# Reading a minibinder's interface with a YlbF family regulator

A tyrosine stands among the helices of our target, a YlbF family regulator, offering both a ring to pack against and a hydroxyl for hydrogen bonds. What should a 91-residue minibinder bring to the surface around it?

Target sequence: MNNLFEQARELANALLETKEGKKYQEAKYIFEGDNESIEMLQEYAKKTQDFQMRMQRGEAGPEFENAREELNKFVMQMKENTIITELFKAEGEFNQMVSSVMDIFNATLMGESEQQGGGCCGGGCGGCSGCH

Starting binder: NEEEEEEERKRQIIYGQIEYVFEQIEEMERRSDGANRERRAEILEEVEKLEPKFDRLFERARVYARSPTSLLRIYFNADSKFEDLKEILRQ

A model of the two together, with the target as the first chain:
């Protein structure tokens, strides 16, 4: 019993020690130390939620279109923030690797032979686009 | 509560379209591996047509997203993949 928990911990540590894991940890450390980047994401979330509420109320016309344009400009501004973009890129690459490992784990539990039949995400990575 | 069901239906459709775009990106990535000059030009044209379609899809999805930041991650991941593809294909 203790051996299984230790093996799980060892796997997690091995994932973090990969090139992808180290890159993600570094990007996260940099992001967490940058108040401007943290505040940009918080402001974006707030602006988007406010925009969604305006849409629900049926708002239209020039004021609503200006809000849409401002939101689009804010997204473009965030695209130029390398701390945010490097974080999201490193996170996506790490999550894709973790998902691939979990596919192997789940296939082994079901007694299946490992098969690489999918695209870049394998059988489970098709949903890694995170549509939800 | 028909309005909530219709909104969820729209969200499901839009997110399915986003998923399909990522499948197209994956296909283009596979085709780019080892592609000759002519093939790279064809794929680059496809990327340049798909990118603005995805931008419009993101704007539609933003209206229905339950997590604005989660959708932003999706958008930036796709954008990063488009830029990586264009860099490779323009060699």
């Amino acid at each position: 019993m203790n051996n299984l928990f230790e093996q799980a911990r060892e796997l997690a540590n091995a994932l973090l020690e990969t090139k992808e894991g180290k890159k993600y940890q570094e990007a996260k450390y940099i992001f967490e130390g940058d108040n401007e980047s943290i505040e940009m994401l918080q402001e974006y979330a707030k602006k988007t939620q406010d925009f969604q509420m305006r849409m629900q109320r049926g708002e239209a016309g020039p004021e609503f279109e200006n809000a849409r344009e401002e939101l689009n400009k804010f997204v473009m501004q965030m695209k130029e923030n390398t701390i945010i973009t490097e974080l999201f890129k490193a996170e996506g690459e790490f999550n894709q690797m973790v998902s691939s490992v979990m596919d192997i784990f789940n296939a082994t539990l079901m007694g299946e032979s490992e098969q690489q039949g999918g695209g870049c995400c394998g059988g489970g990575c098709g949903g890694c686009s995170g549509c939800h | 509560n028909e309005e909530e069901e219709e909104e969820e239906r729209k969200r499901q459709i839009i997110y399915g379209q986003i998923e399909y775009v990522f499948e197209q990106i994956e296909e283009m990535e596979r085709r780019s591996d080892g592609a000759n000059r002519e093939r790279r030009a064809e794929i680059l044209e496809e990327v340049e047509k798909l990118e603005p379609k995805f931008d419009r899809l993101f704007e539609r999805a933003r209206v229905y997203a339950r997590s604005p930041t989660s959708l932003l991650r999706i958008y930036f991941n796709a954008d990063s993949k488009f830029e990586d593809l264009k860099e490779i294909l323009r060699q």

That tyrosine is target Y44. Every structure and binding change here is a computational prediction, and none is an observation. Swaps always belong to the binder, and each mutant is compared with the parent, the best design so far.

## E7R, R62Q, V63G and N77Q

Do these swaps help or hurt binding?

Prediction: They help. In binder helix 2, Q62 keeps arginine's hydrogen bonds to target Q52 and N72 and adds one to Y44, plausibly because its amide can both donate and accept. G63 largely withdraws from target M55, which binder Y64 now meets. R7 in helix 1 settles against target Q56, and Q77 in helix 3 against target G92. No swap can take sole credit, and all four enter the new parent.

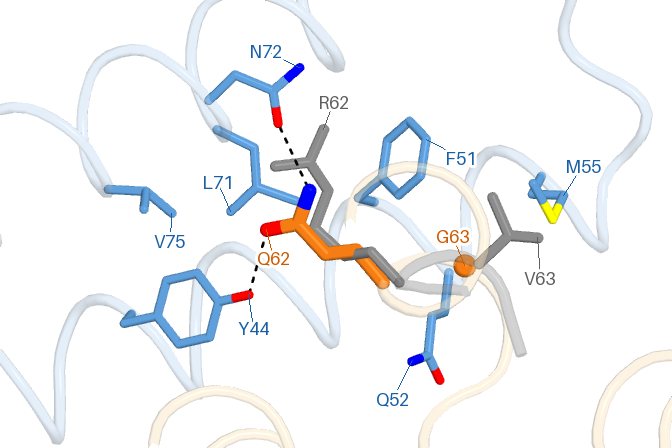
R62Q and V63G near target Y44, Q52, M55 and N72, with old side chains gray, new ones orange and target residues blue. Only one of the repeated predictions is pictured each time, with dashes for its possible hydrogen bonds; a bond that most other predictions lack is treated as absent in the text.

## E59R, L71R and R73E

What does this trio do to the strength of the complex?

Prediction: It weakens it greatly, and no reliable binding arrangement emerges. In the parent, R73 on helix 3 lies against target F88 and forms a salt bridge with target E91. Glutamate there would probably repel that partner, though the new arginines near target N72 and Y44 may also contribute.

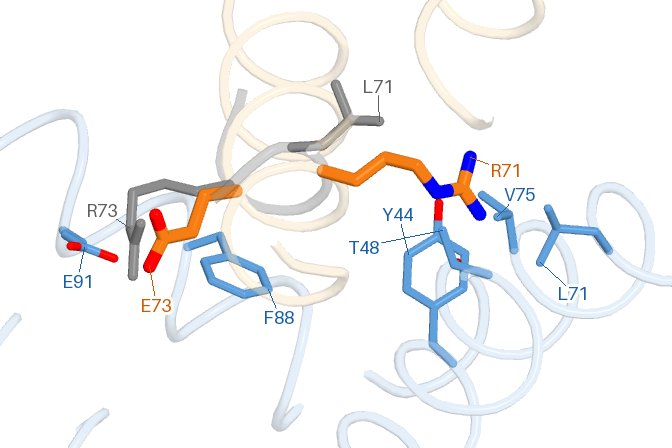
R73E and L71R laid onto the parent's pose, beside target Y44, F88 and E91.

## P68Q, R73D and Y75W

If we keep only mutants that improve binding, does this one qualify?

Prediction: It doesn't; binding falls sharply. Along binder helix 3, D73 still touches target F88 but sets a negative charge beside target E91, replacing the salt bridge with likely repulsion. Q68 loses proline's contact with target A45, while W75 meets target V75 as tyrosine does. The hydrogen bond from binder Q62 to target N72 also goes.

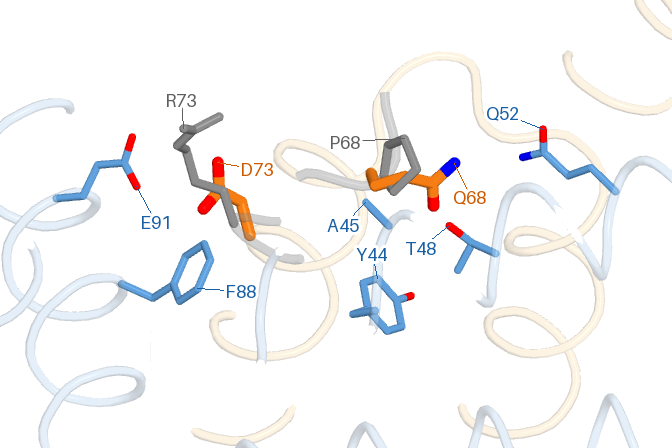
P68Q and R73D with target Y44, A45, T48, F88 and E91.

## F58M, A65P, L71M and D84E

How does affinity respond to these swaps?

Prediction: Affinity decreases. In helix 2, M58 loses the contact that phenylalanine makes with target V75. Loop residue P65 rests on target T48 and Q52, but backbone hydrogen bonds linking binder positions 62 and 65 to Q52 disappear, perhaps because proline constrains the loop and lacks a backbone NH. In helix 3, M71 and E84 behave like their predecessors.

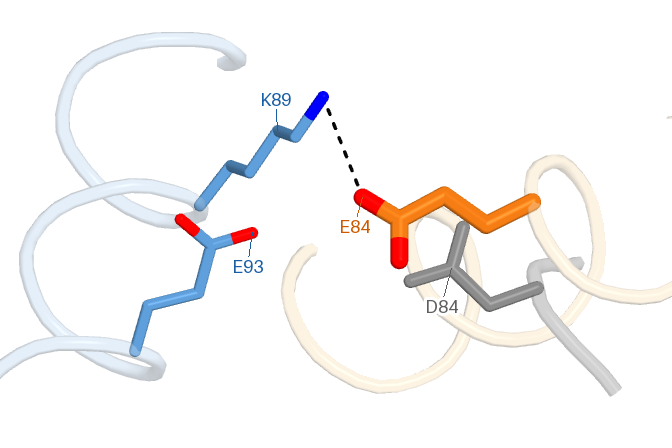
D84E beside target K89 and E93.

## E59A, L72R and F76Y

Is complex formation favoured or disfavoured here?

Prediction: It is disfavoured, and the binder sits differently. The parent's L72 and F76, on helix 3, share a hydrophobic patch at target M78 and F88. R72 lies instead along target Y44, A45 and T48, suggesting that charge suits the patch poorly. Y76 stays on the patch but loses target T85, and A59 trades target N72 for M55.

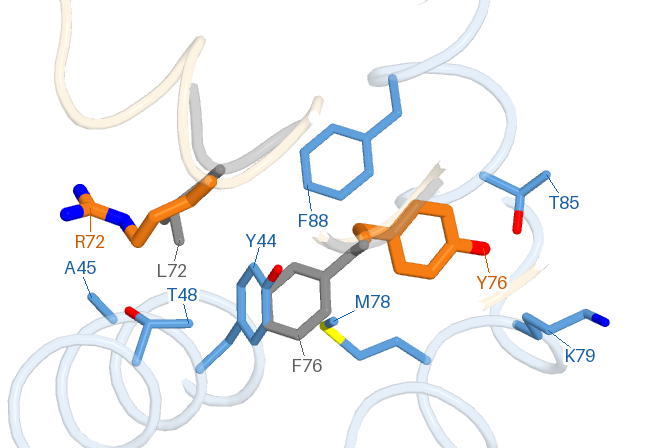
F76Y and L72R near target Y44, M78 and F88, with the old binder laid onto the new pose.

## E29R, E59N and L71Q

How do these swaps alter the interaction?

Prediction: The interaction is diminished. The shorter N59 only grazes target N72, and binder K81 loses its hydrogen bond to target Q96. Position 29 in helix 1 stays off the interface, and binder position 71 remains at its edge. These modest changes do not clearly explain the result.

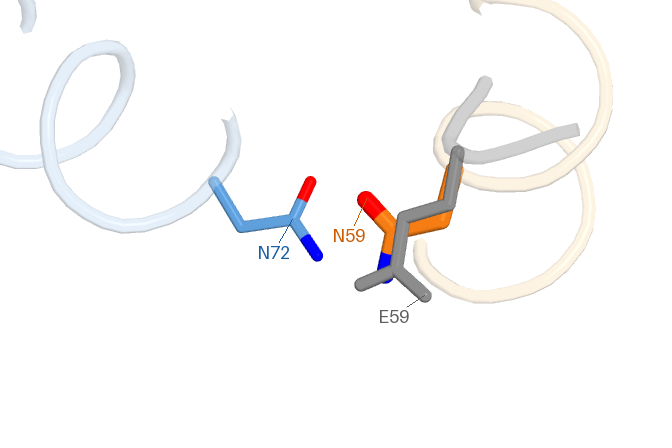
E59N beside target N72.

## Q62N, Y64T and L72W

Does this combination hurt binding or help it?

Prediction: It hurts badly, leaving no dependable placement, so we must reason from the parent. Asparagine may be too short for Q62's hydrogen bonds, threonine too small to replace Y64 against target M55, and tryptophan too bulky for L72's place among target Y44, M78 and F88.

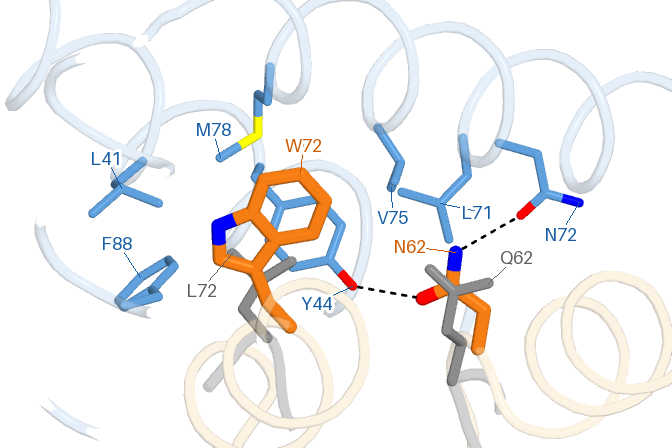
Q62N and L72W with target Y44, N72, M78 and F88.

## R7L, F58W, Q77H and D84E

What happens to the strength of this complex?

Prediction: It weakens. Each swapped position keeps its partners, and H77 even adds a hydrogen bond to target E93. Yet the binder shifts, and its Q62 loses hydrogen bonds to target Y44 and Q52. The larger W58 against target V75 might drive that movement, but this mutant cannot isolate it.

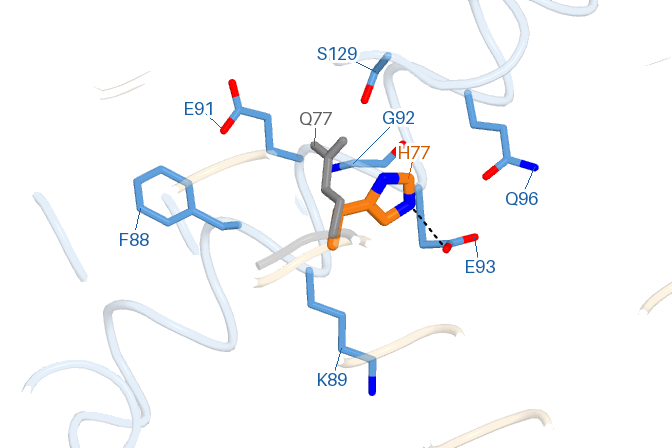
Q77H near target F88, G92 and E93.

## G63Y, R73L and S80W

With better binding as the requirement, does this mutant pass?

Prediction: It doesn't; binding goes down. The new rings add packing, Y63 against target F51 and M55, and W80 in helix 3 against target E93. However, L73 touches target E91 without a salt bridge, and binder K81 releases target Q96. The lost polar interactions may outweigh the added surface.

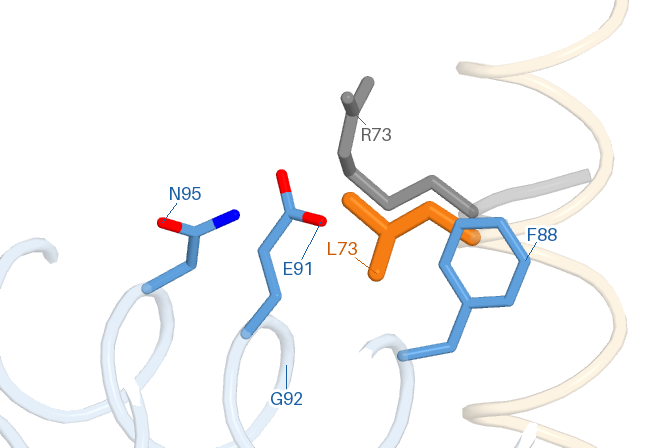
R73L beside target F88 and E91.

## F58Y, G63D and S80N

What is the effect on affinity?

Prediction: Affinity decreases steeply. Y58 hydrogen-bonds to target Y44 but leaves V75, D63 forms a salt bridge with target R68, and N80 stays against target K89. Meanwhile, binder Q62 loses its bond to target N72. The new polar contacts seem to come at the expense of better ones.

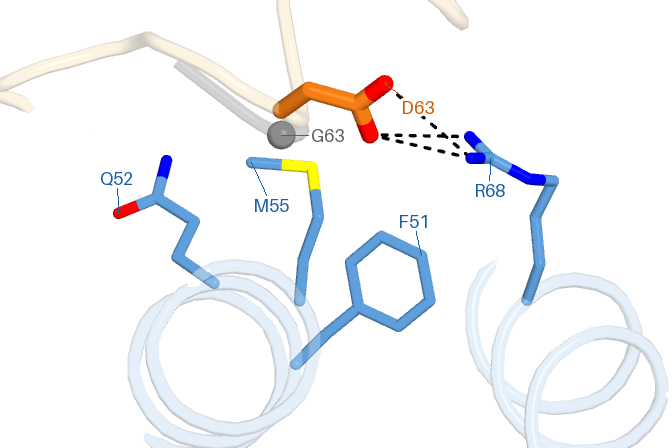
G63D with target F51, Q52, M55 and R68.

## F58W, L71M and F76L

What should we expect for complex formation?

Prediction: It is disfavoured. The smaller L76 retains target K79 and F88 but loses M78 and T85, probably underfilling the patch. M71 remains peripheral. As in the earlier F58W mutant, the binder shifts and its Q62 loses the bonds to target Y44 and Q52, which adds suspicion about tryptophan's bulk.

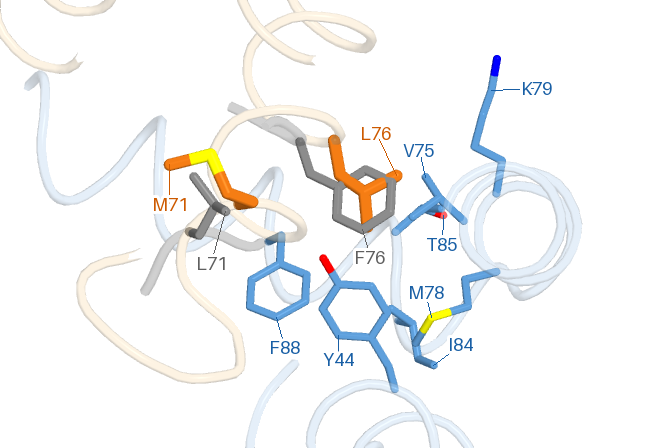
F76L and L71M with target Y44, M78, K79, T85 and F88.

## R7M, F76M and Q77K

Is the interaction enhanced or diminished?

Prediction: It is diminished. The binder shifts, with M7 only brushing target Q56, M76 losing target T85, and K77 leaving target G92. Methionine, like leucine, is hydrophobic but may be a poor stand-in for the broad, flat ring at position 76.

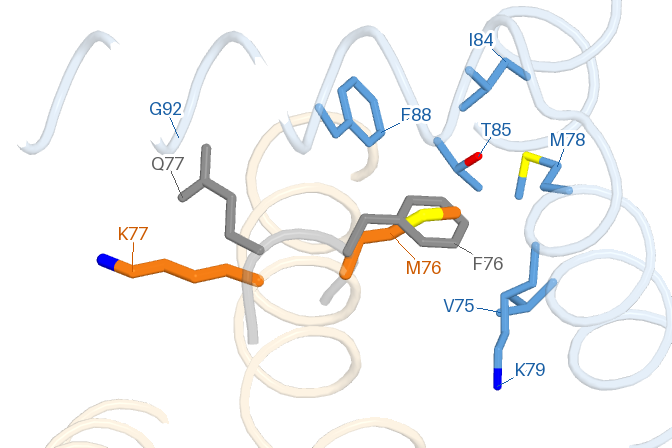
F76M and Q77K near target M78, T85, F88 and G92.

## R7E, Q62L and G63R

Is binding helped or hurt by these swaps?

Prediction: It is hurt. L62 keeps the backbone hydrogen bond with target Q52, but its hydrocarbon side chain cannot bond to target Y44 or N72, a likely cost. E7 loses target Q56, and R63 takes up target M55 as binder Y64 lets go.

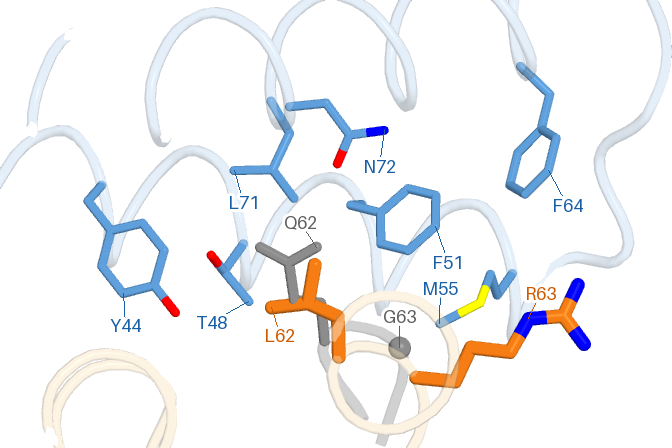
Q62L and G63R with target Y44, M55, L71 and N72.

## Q62K, D79E and K81R

Does the complex grow stronger or weaker?

Prediction: It grows weaker. The binder shifts, and K62 keeps its bonds with target Q52 and N72 but loses Y44, echoing the starting arginine. In helix 3, E79 preserves the salt bridge to target K79, while R81 gives up lysine's hydrogen bond to target Q96.

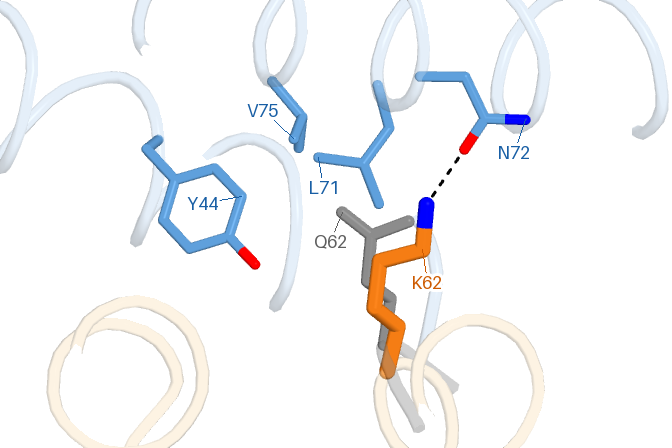
Q62K among target Y44, L71, N72 and V75.

## E59D, L71A, L72D and F76D

Judged on binding alone, does this mutant earn a place?

Prediction: It doesn't; binding drops drastically, with no credible docked arrangement. Aspartates replace both side chains that cover target M78. Burying carboxylates there would mean shedding water with little in return, a likely explanation, although the other two swaps are not tested separately.

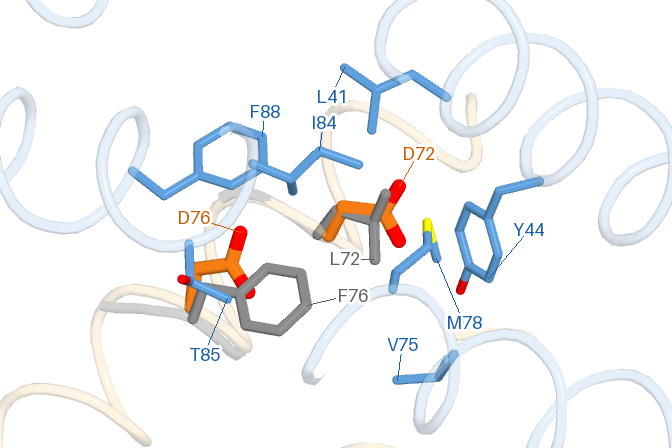
F76D and L72D laid onto the parent's pose, near target Y44, M78 and F88.

## R7W, E59R, L72R and F76Y

Which way does affinity move?

Prediction: It decreases greatly, and the binder's placement is too uncertain to read contacts. L72R and F76Y again alter the pair facing target M78 and F88. The loss exceeds that of their earlier combination with E59A, so R7W or E59R may add to the damage.

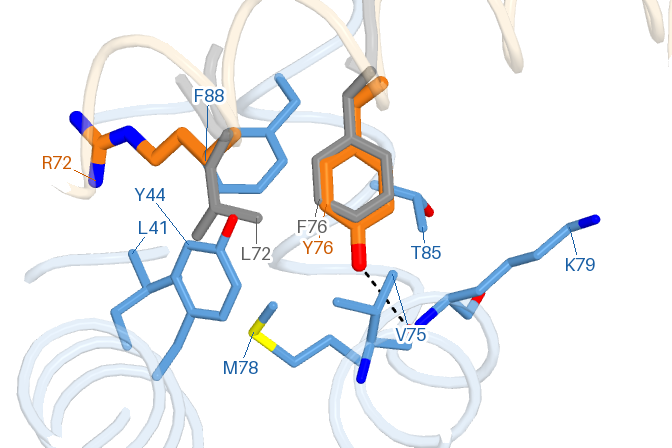
F76Y and L72R with target Y44, M78, T85 and F88.

## R39E, S70N and K81R

How does complex formation fare with these swaps?

Prediction: It is favoured. In helix 3, N70 brushes target C128, S129 and H132, where serine has no steady contact. E39 in helix 2 stays off the interface, and R81 only grazes target Q96. Binder L72 leaves target F88, but binder Q77 now lies against it and hydrogen-bonds to its backbone. That gain also occurs in the weaker Q62L and Q62K mutants, so the contacts do not settle the cause. All three swaps carry forward.

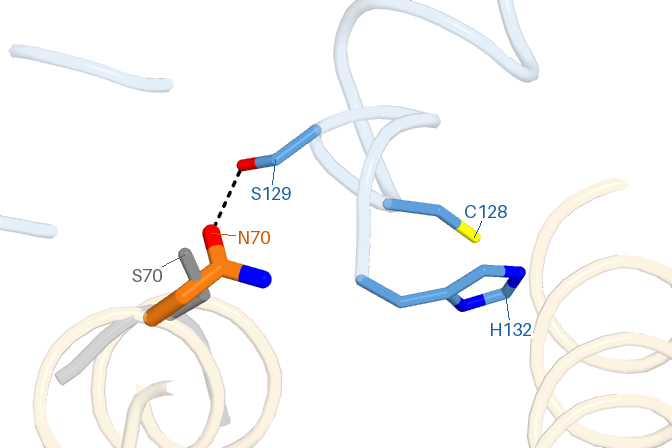
S70N beside target C128, S129 and H132.

## What does this target want?

The best design by predicted binding combines E7R, R62Q, V63G and N77Q with R39E, S70N and K81R.

Final binder: NEEEEERERKRQIIYGQIEYVFEQIEEMERRSDGANREERAEILEEVEKLEPKFDRLFERAQGYARSPTNLLRIYFQADSRFEDLKEILRQ

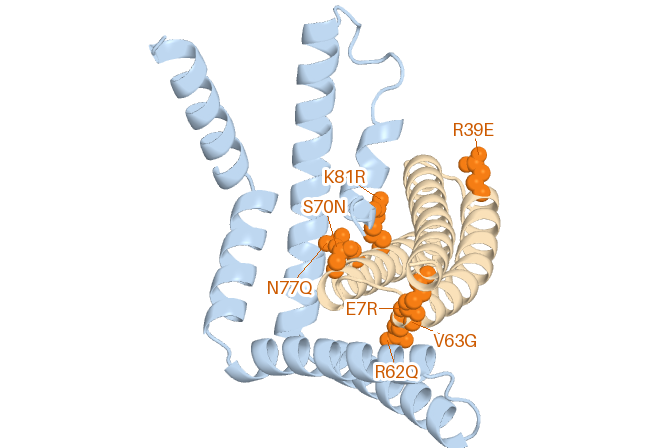
The final complex, with the target pale blue, the binder pale orange and side chains that differ from the start as orange spheres.

Because swaps come in groups, preferences at single positions are inferences. The predictions favour a hydrophobic centre, with binder L72 against target Y44 and M78, binder F76 across target M78, I84, T85 and F88, and binder F58 and Y75 on target V75. Beside it, they favour glutamine at 62 to link target Y44 and N72, alanine at 65 for the backbone bond with target Q52, and proline at 68 against target Y44, A45 and T48. Around the rim, charges are complementary: binder R73 pairs with target E91, and binder acids at 79 and 84 with target K79 and K89.

The predictions argue against charge or extra bulk at 72, against the replacements tried for either phenylalanine, and especially against an acid at 73. They also discourage gaining new contacts at the price of the hydrogen bonds made by binder Q62.